A nanobody against the archaeal cell division protein SepF

The target was the cell division protein SepF from Archaea, possibly a single domain of it: MEKQQEKTIYLKAYPIRSYDDVKRIKDDVSSGNIVIIRFTPLVKKSLDELSKSVDELYKFVMALGGDIARLGEDRIVITPPGIKIYRESGLKY

The starting binder was a nanobody, numbered here sequentially along its chain: QVQLVESGGGSVQAGGSLRLSCAASGNTFSKYVFGWFRQGPGKEREGVASIRGSDGSTYYTDSVKGRFTISQDNAKNTIYLQMNSLKPEDTAMYFCAGGVLGVSGRLYPNFAQYWGRGTQVTVSS

Co-folded model of the target and the binder:
């Protein structure tokens, strides 16, 4: 019998409407969930807030050991450690 | 949507200079981070330089610092890459890219939304 301490992994999808939403996004990812955020409302509201939010999320997820990428036209996917976003080509970052 | 068209590529001897242009369609220029990427024969595509339209902040990869300058002309919706002191290792297809998502003024390829078709730069020794 294997020891099991894993929780259900949720895929959570919701909009980001302001910089204040970044804390909730971080909490969801830190809890081991995949988060997909739609950033269109923030593009319409404030490009400065969008830039600040993406900067913070990128740094957070890299420090956490997760992954982050654009998904389609208007979404970002953010993953906890252990879940990588597959990239078809060998593009350098 | 946004279309990107590169121009200014060509052949030059080592030590020479070239200026690449990337014409962007539309009037969303100040909303975007733009970048230049390059891909040499048999190599992976790599980021070269980026600029944020809203504040002009820039990023350069180490191998081009001091030799290349990225700039923008908001009135013409055009991004430039001035390439000086060119070396044979700068030989590559150069691509313009853009999107609303940047990290500290740097455009990562996984955040790029629009891509140009590329312009060839060949540097002979």
């Amino acid at each position: 019998m294997e020891k099991q301490q894993e929780k259900t992994i949720y895929l959570k999808a919701y909009p980001i409407r302001s910089y204040d939403d970044v804390k909730r996004i971080k909490d969801d990812v830190s809890s081991g969930n995949i988060v997909i955020i739609r950033f269109t409302p923030l593009v319409k509201k404030s490009l400065d807030e969008l830039s600040k939010s993406v900067d913070e999320l990128y740094k957070f997820v890299m420090a956490l050991g997760g992954d982050i990428a654009r998904l389609g036209e208007d979404r970002i996917v953010i993953t906890p450690p252990g879940i990588k976003i597959y990239r078809e080509s060998g593009l350098k970052y | 949507q946004v279309q990107l068209v590169e121009s200014g590529g060509g052949s030059v001897q080592a030590g020479g200079s070239l200026r690449l242009s990337c014409a962007a369609s539309g009037n969303t220029f100040s909303k975007y981070v733009f970048g230049w990427f390059r891909q040499g024969p048999g190599k992976e595509r790599e980021g070269v330089a980026s600029i944020r339209g809203s504040d002009g902040s820039t990023y350069y990869t180490d191998s081009v610092k001091g030799r290349f300058t990225i700039s923008q002309d908001n009135a013409k919706n055009t991004i430039y890459l001035q390439m000086n002191s060119l070396k044979p290792e700068d030989t590559a297809m150069y691509f313009c890219a853009g999107g609303v998502l940047g990290v500290s003024g740097r455009l990562y390829p996984n955040f790029a939304q629009y891509w140009g078709r590329g312009t060839q730069v060949t540097v002979s020794s």

All structures and binding effects described here were predicted by computation, and none was measured.

Introducing S30→D/N110→I/F111→L into the starting binder, the first baseline, sharply lowered its predicted affinity. In the binder's CDR3 loop, N110 had hydrogen-bonded to the backbone of target I68 and R70, and F111 had rested against target V54, Y58, I68, A69 and R70. S30 in CDR1 had only grazed target L47. The variant could not be placed reliably on the target, so the cause remained uncertain. A variant replaced the baseline only if it ranked higher, and this one was dropped.

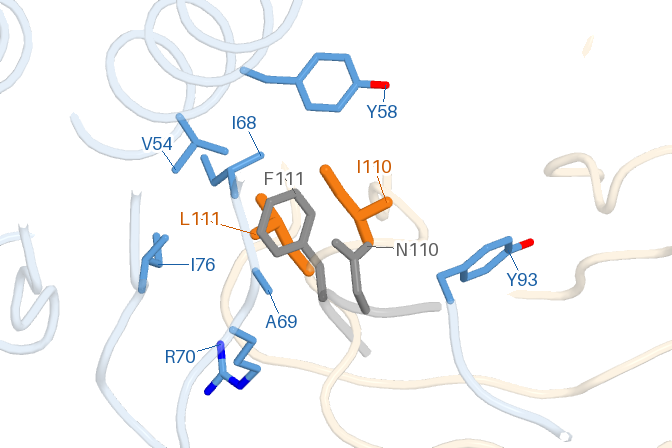
N110→I/F111→L near target V54, Y58, I68 and R70, with old side chains gray, new ones orange and target residues blue. In every panel, a dashed line is a polar contact in that particular model; only those that persist from model to model count as bonds in the text.

Predicted affinity for S104→K/Y108→N was severely compromised. Binder S104 had made a backbone hydrogen bond to target D55, and the Y108 ring had lain against target Y58 and Y93. No dependable model emerged, though a long lysine near the target helix or a polar asparagine beside those rings could each have been unfavorable.

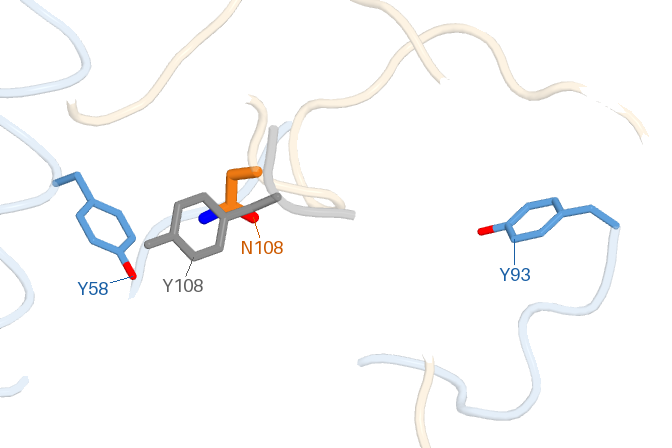
Y108→N beside target Y58 and Y93.

The V100→I/A112→E variant looked like a worse binder than the baseline in the prediction. Binder V100 had touched the hydrophobic target residues F39 and L50, while A112 had held target R70 through a backbone hydrogen bond. Isoleucine added bulk and glutamate added charge, but their contacts could not be established.

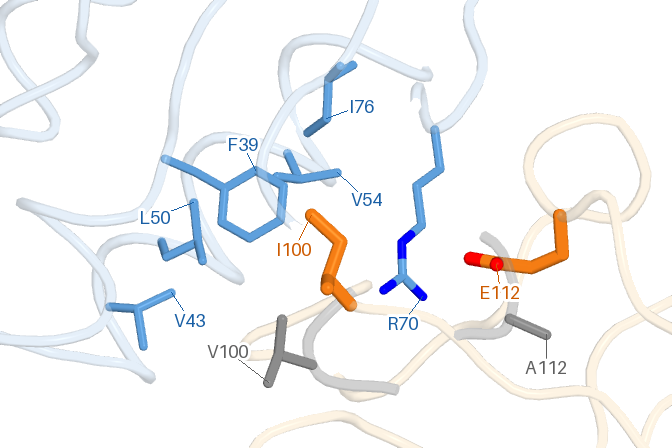
V100→I/A112→E with target F39, L50 and R70.

Introducing V100→K/P109→A greatly reduced the computed affinity. Binder P109 had lain against target K92 and Y93, and V100 against target F39 and L50. Placing a charge on that nonpolar patch was a plausible cost, although there was no trustworthy structure to confirm it.

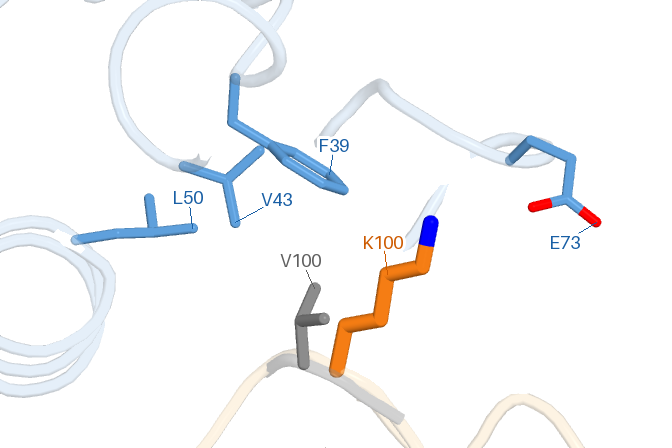
V100→K near target F39, V43 and L50.

For G102→P/Y108→N, expected affinity was badly compromised. Binder G102 had brushed target V54 and D55, and proline would have restricted the backbone there. Asparagine again removed the binder ring next to target Y58 and Y93. The binding geometry was unresolved, and either edit could have been responsible.

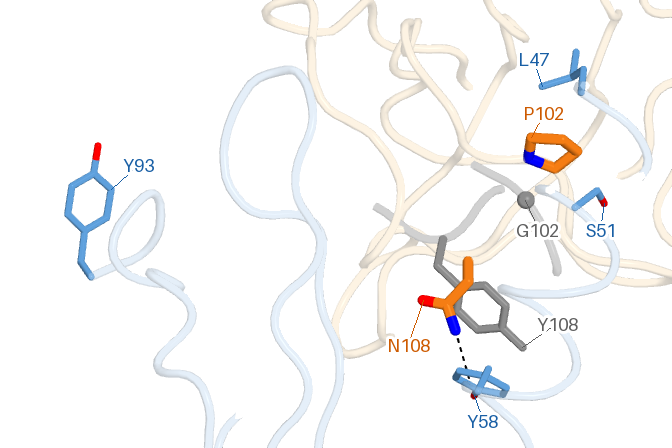
G102→P/Y108→N with target L47, S51, Y58 and Y93.

The L101→Y/V103→I/N110→D variant was modelled as a far worse binder than the baseline. Binder L101 had nestled among target F39, L50, R70 and I76, V103 had met target D55 and Y58, and N110 had bonded to the target strand. The new arrangement was uncertain. Tyrosine may have been too large for the leucine site, and aspartate lacked the side-chain hydrogen-bond donor of asparagine.

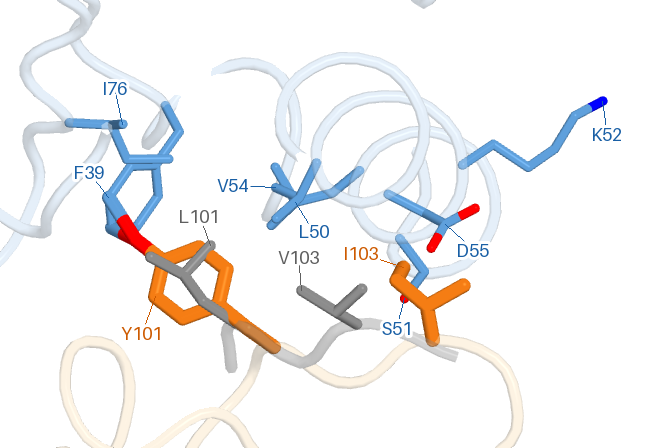
L101→Y/V103→I among target F39, L50, V54, D55 and I76.

Introducing L101→I/P109→Y lowered predicted affinity. Binder I101 kept target F39 and I76 and reached V54, but gave up L50 and R70. Y109 added hydrogen bonds to the backbone of target K92 and Y93. Elsewhere, binder N110 lost its bond to target I68, and F111 left target V54 and Y58. The new bonds apparently did not compensate for a less well seated loop.

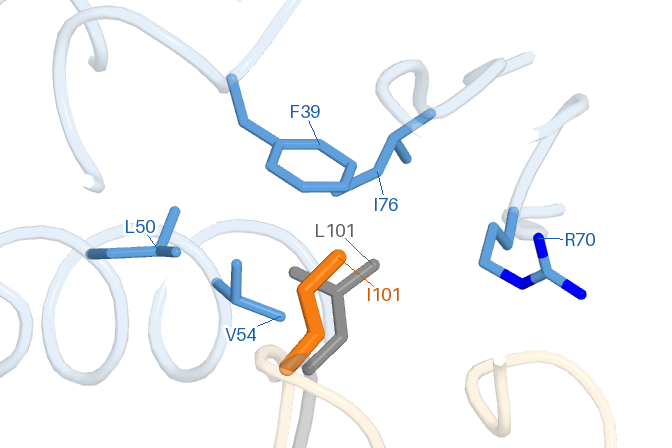
L101→I with target F39, L50, V54, R70 and I76.

Computed affinity for P109→L/Q113→Y was compromised. Binder L109 only skimmed target Y93, whereas proline had engaged both K92 and Y93. Y113 spread over target R70, G72 and E73 but lacked glutamine's hydrogen bond to the E73 backbone. A backbone bond to target R70 also passed from binder A112 to F111, suggesting that the loop had slipped.

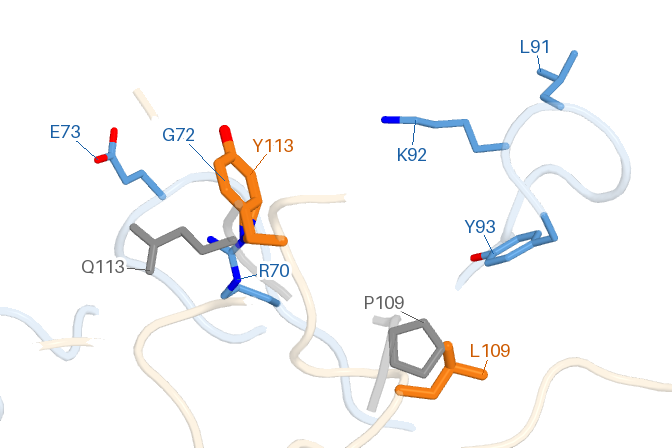
P109→L/Q113→Y near target R70, E73, K92 and Y93.

The V100→A/L101→I/S104→Y variant was predicted to bind less well than the baseline. It shortened one binder side chain facing target F39 and L50, moved the branch point of another, and put a large ring at the position bonded to target D55. A poorer fit was plausible, but the model was too uncertain to show one.

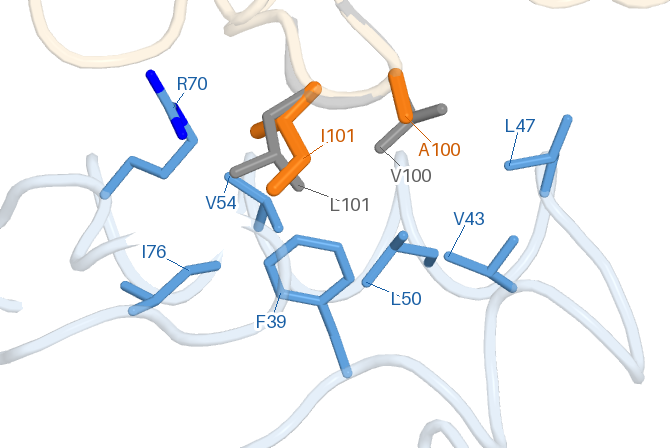
V100→A/L101→I beside target F39, L50, V54 and I76.

Introducing L101→F/S104→T cut the expected affinity steeply. No reliable complex was obtained. Phenylalanine kept binder position 101 hydrophobic, but its flat ring may not have fitted between target F39, L50 and I76. Threonine also added a branch close to the backbone that had bonded to target D55.

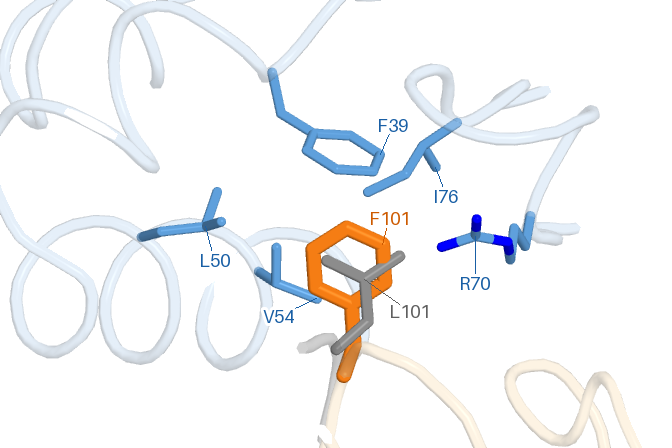
L101→F among target F39, L50, V54, R70 and I76.

With K31→V/R52→Q/V103→R, predicted affinity was heavily compromised. All three binder loops were altered where they met helical parts of the target: K31 in CDR1 had touched target L47, R52 in CDR2 had hydrogen-bonded to target S51, and V103 had leaned on target D55 and Y58. The variant had no convincing placement, and the effects could not be separated.

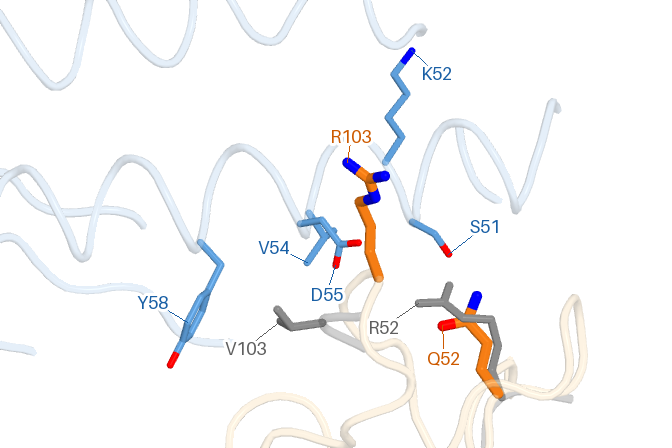
R52→Q/V103→R laid onto the earlier design's pose, with target S51, D55 and Y58.

The R52→H/P109→V variant looked weaker than the baseline in the modelling. Binder H52, probably too short to stand in for arginine, lost the hydrogen bond to target S51, and V109 made only glancing contact with target Y93. Binder S104 gained a hydrogen bond to target K59, but V100 separated from target F39.

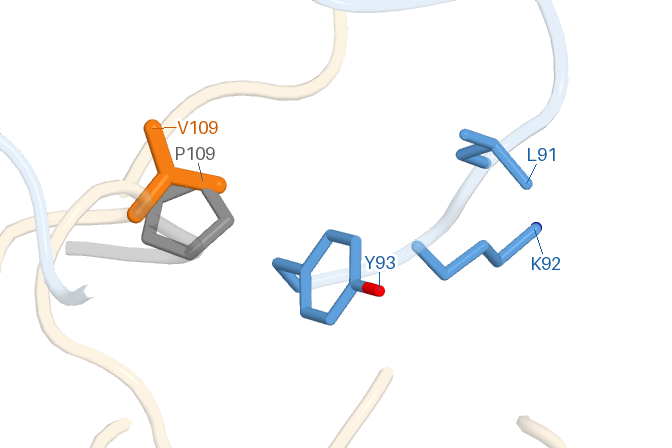
P109→V beside target L91, K92 and Y93.

Introducing S104→Q/Y108→F/Q113→Y strongly lowered computed affinity. The edits lengthened the binder side chain near target D55, removed a hydroxyl near target Y58, and replaced the glutamine bonded to target E73. Without a credible structure, the contacts could not explain the size of the loss.

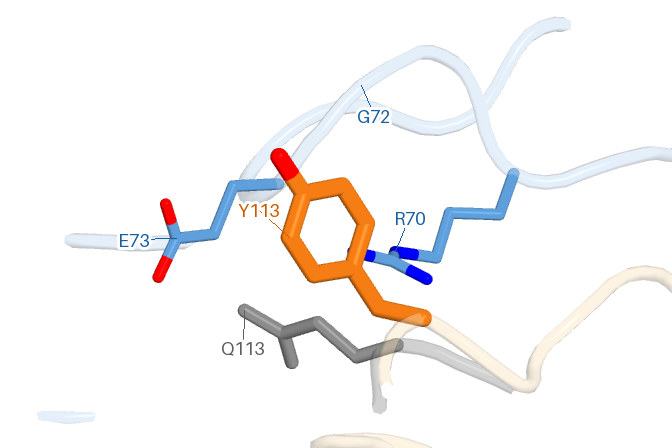
Q113→Y with target R70, G72 and E73.

Modelled affinity for R52→S/S104→K was compromised. Binder S52 made no lasting contact, and K104 merely brushed target S51, so the original hydrogen bonds to target S51 and D55 were gone. Binder V103 and F111 also lost target Y58 and A69, respectively. A new backbone bond from binder G102 to target S51 and a contact between binder R45 and target K92 seemed insufficient compensation.

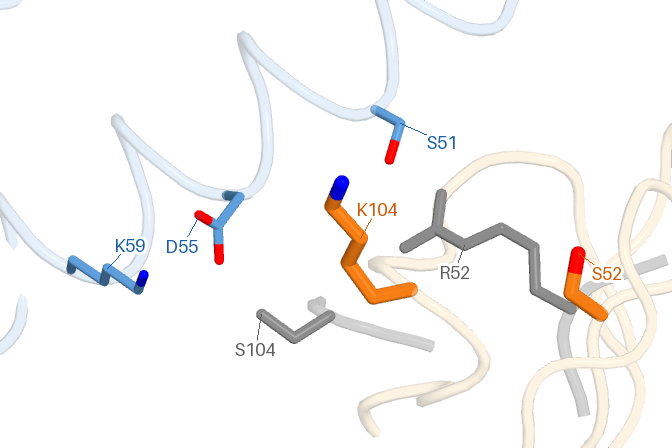
R52→S/S104→K near target S51, D55 and K59.

The S104→G/N110→K/Q113→Y variant was predicted to be a better binder and became the baseline. Binder G104 kept the backbone bond to target D55, which needed no side chain. K110 preserved the bonds to the backbone of target I68 and R70 and added a salt bridge to target D67, despite lying near the positively charged target R87. Y113 covered target R70, G72 and E73, and binder Y108 gained a hydrogen bond to target Y58. The salt bridge was an attractive explanation, but no variant isolated it.

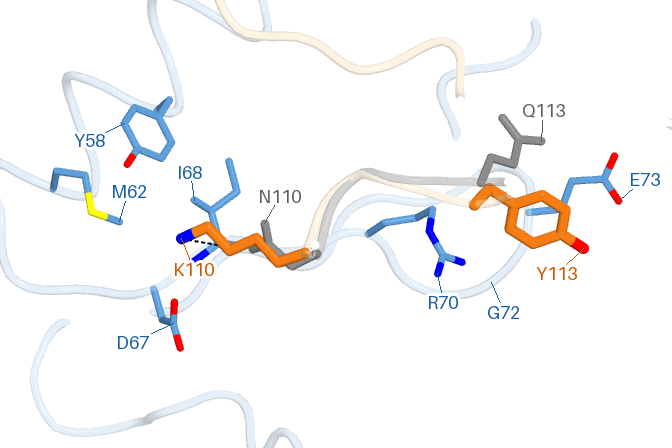
N110→K/Q113→Y with target D67, I68, R70 and E73.

Introducing F111→L/A112→E/Y114→L into this new baseline greatly lowered predicted affinity. Binder E112 formed a salt bridge with target R70 and L111 took over the backbone bond to it, but L111 lost target V54, and L114 lost tyrosine's faint contact with target E73. The binder shifted, gaining backbone bonds to target R70 and S51 while its K31, R52 and V100 parted from target L47, S51 and F39, respectively. A locally favorable charge pair may thus have come at the expense of the wider fit.

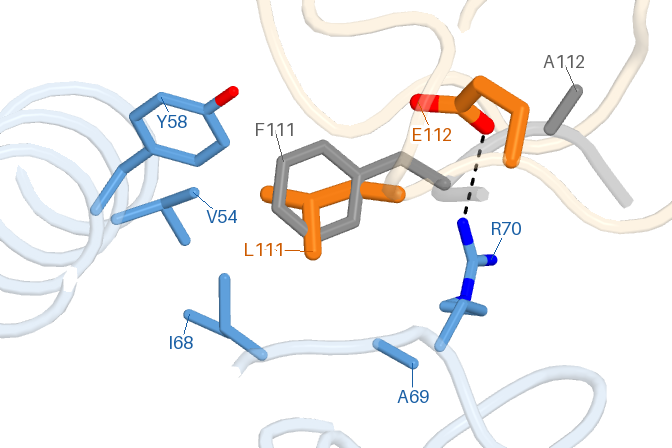
F111→L/A112→E beside target V54, Y58, I68, A69 and R70.

Expected affinity for Y108→P/Y113→H was improved, and both edits were carried forward. Binder P108 still rested on target Y58, while binder R106 supplied a hydrogen bond to Y58 in place of the tyrosine's. H113 stayed against target R70 and E73 but no longer reached G72. An aromatic ring at binder position 108 was therefore dispensable here, and proline may have steadied the loop while retaining a nonpolar contact.

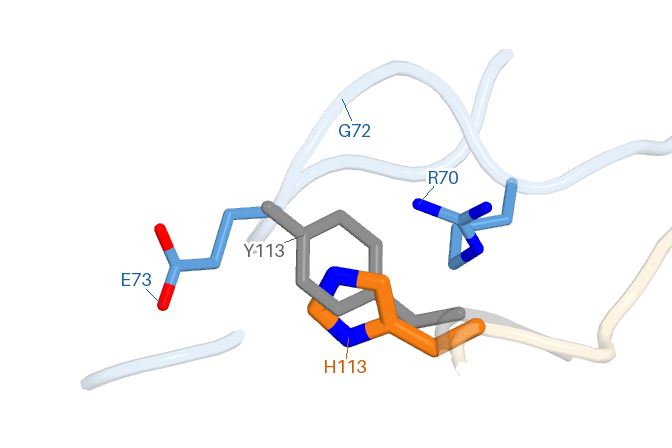
Y113→H near target R70, G72 and E73.

The P109→I/F111→L variant looked like a better binder than the baseline in the prediction, and replaced it. Binder P109 had by then no persistent contact, and I109 just reached target Y93. L111 kept only target A69 among phenylalanine's partners. Binder L101 gained target V54 and H113 gained a hydrogen bond to target E73, while V100 lost target F39 and G104 lost its bond to target D55. These exchanges did not clearly explain the gain. Since F111→L had also appeared in two much poorer variants, its effect may have depended on its neighbors.

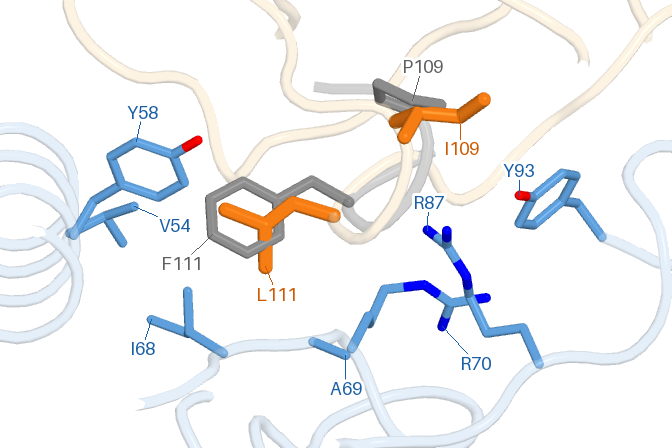
P109→I/F111→L with target V54, Y58, A69 and Y93.

The best design overall carried S104→G/Y108→P/P109→I/N110→K/F111→L/Q113→H, had a confidently modelled interface, and was predicted to bind far better than the starting nanobody. Its sequence was: QVQLVESGGGSVQAGGSLRLSCAASGNTFSKYVFGWFRQGPGKEREGVASIRGSDGSTYYTDSVKGRFTISQDNAKNTIYLQMNSLKPEDTAMYFCAGGVLGVGGRLPIKLAHYWGRGTQVTVSS

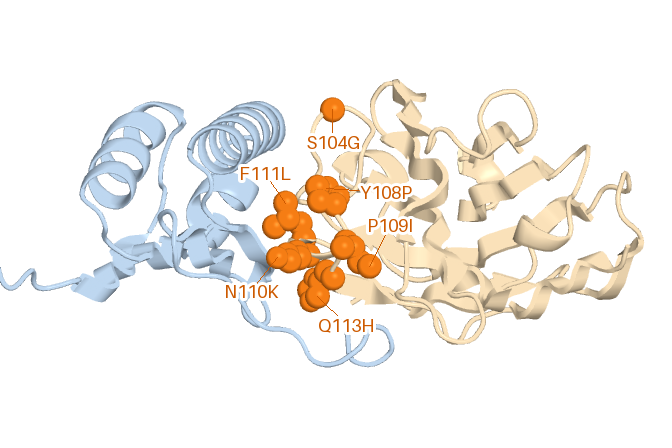
The whole final complex, with the target pale blue, the binder pale orange and side chains that differ from the start as orange spheres.

Taken together, the predictions favored a CDR3 that joined hydrophobic contact to backbone hydrogen bonding along a target strand, although every preference was inferred from edits made in groups. Aliphatic side chains of moderate size suited the hydrophobic side: binder L101 among target F39, L50, V54, R70 and I76, flanked by V100 on target L50 and V103 on target D55 and Y58. Outside CDR3, the long R52 side chain supplied a hydrogen bond to target S51. Every variant that altered one of these binder residues fared worse.

Along the strand, the predictions favored backbone bonds from binder positions 110 and 112 to target R70, with lysine at 110 to pair with target D67, a small alanine at 112, and histidine at 113 to hydrogen-bond with target R70 and E73. They also favored a very small residue at binder position 104 and accepted proline at 108 against target Y58. Isoleucine at 109 and leucine at 111 succeeded as a pair in the remodelled loop. The binder choices to avoid, on the same evidence, were aromatic rings at 101, lysine at 100, side chains larger than serine at 104, asparagine at 108, isoleucine or aspartate at 110, and glutamate at 112, even where it formed a salt bridge.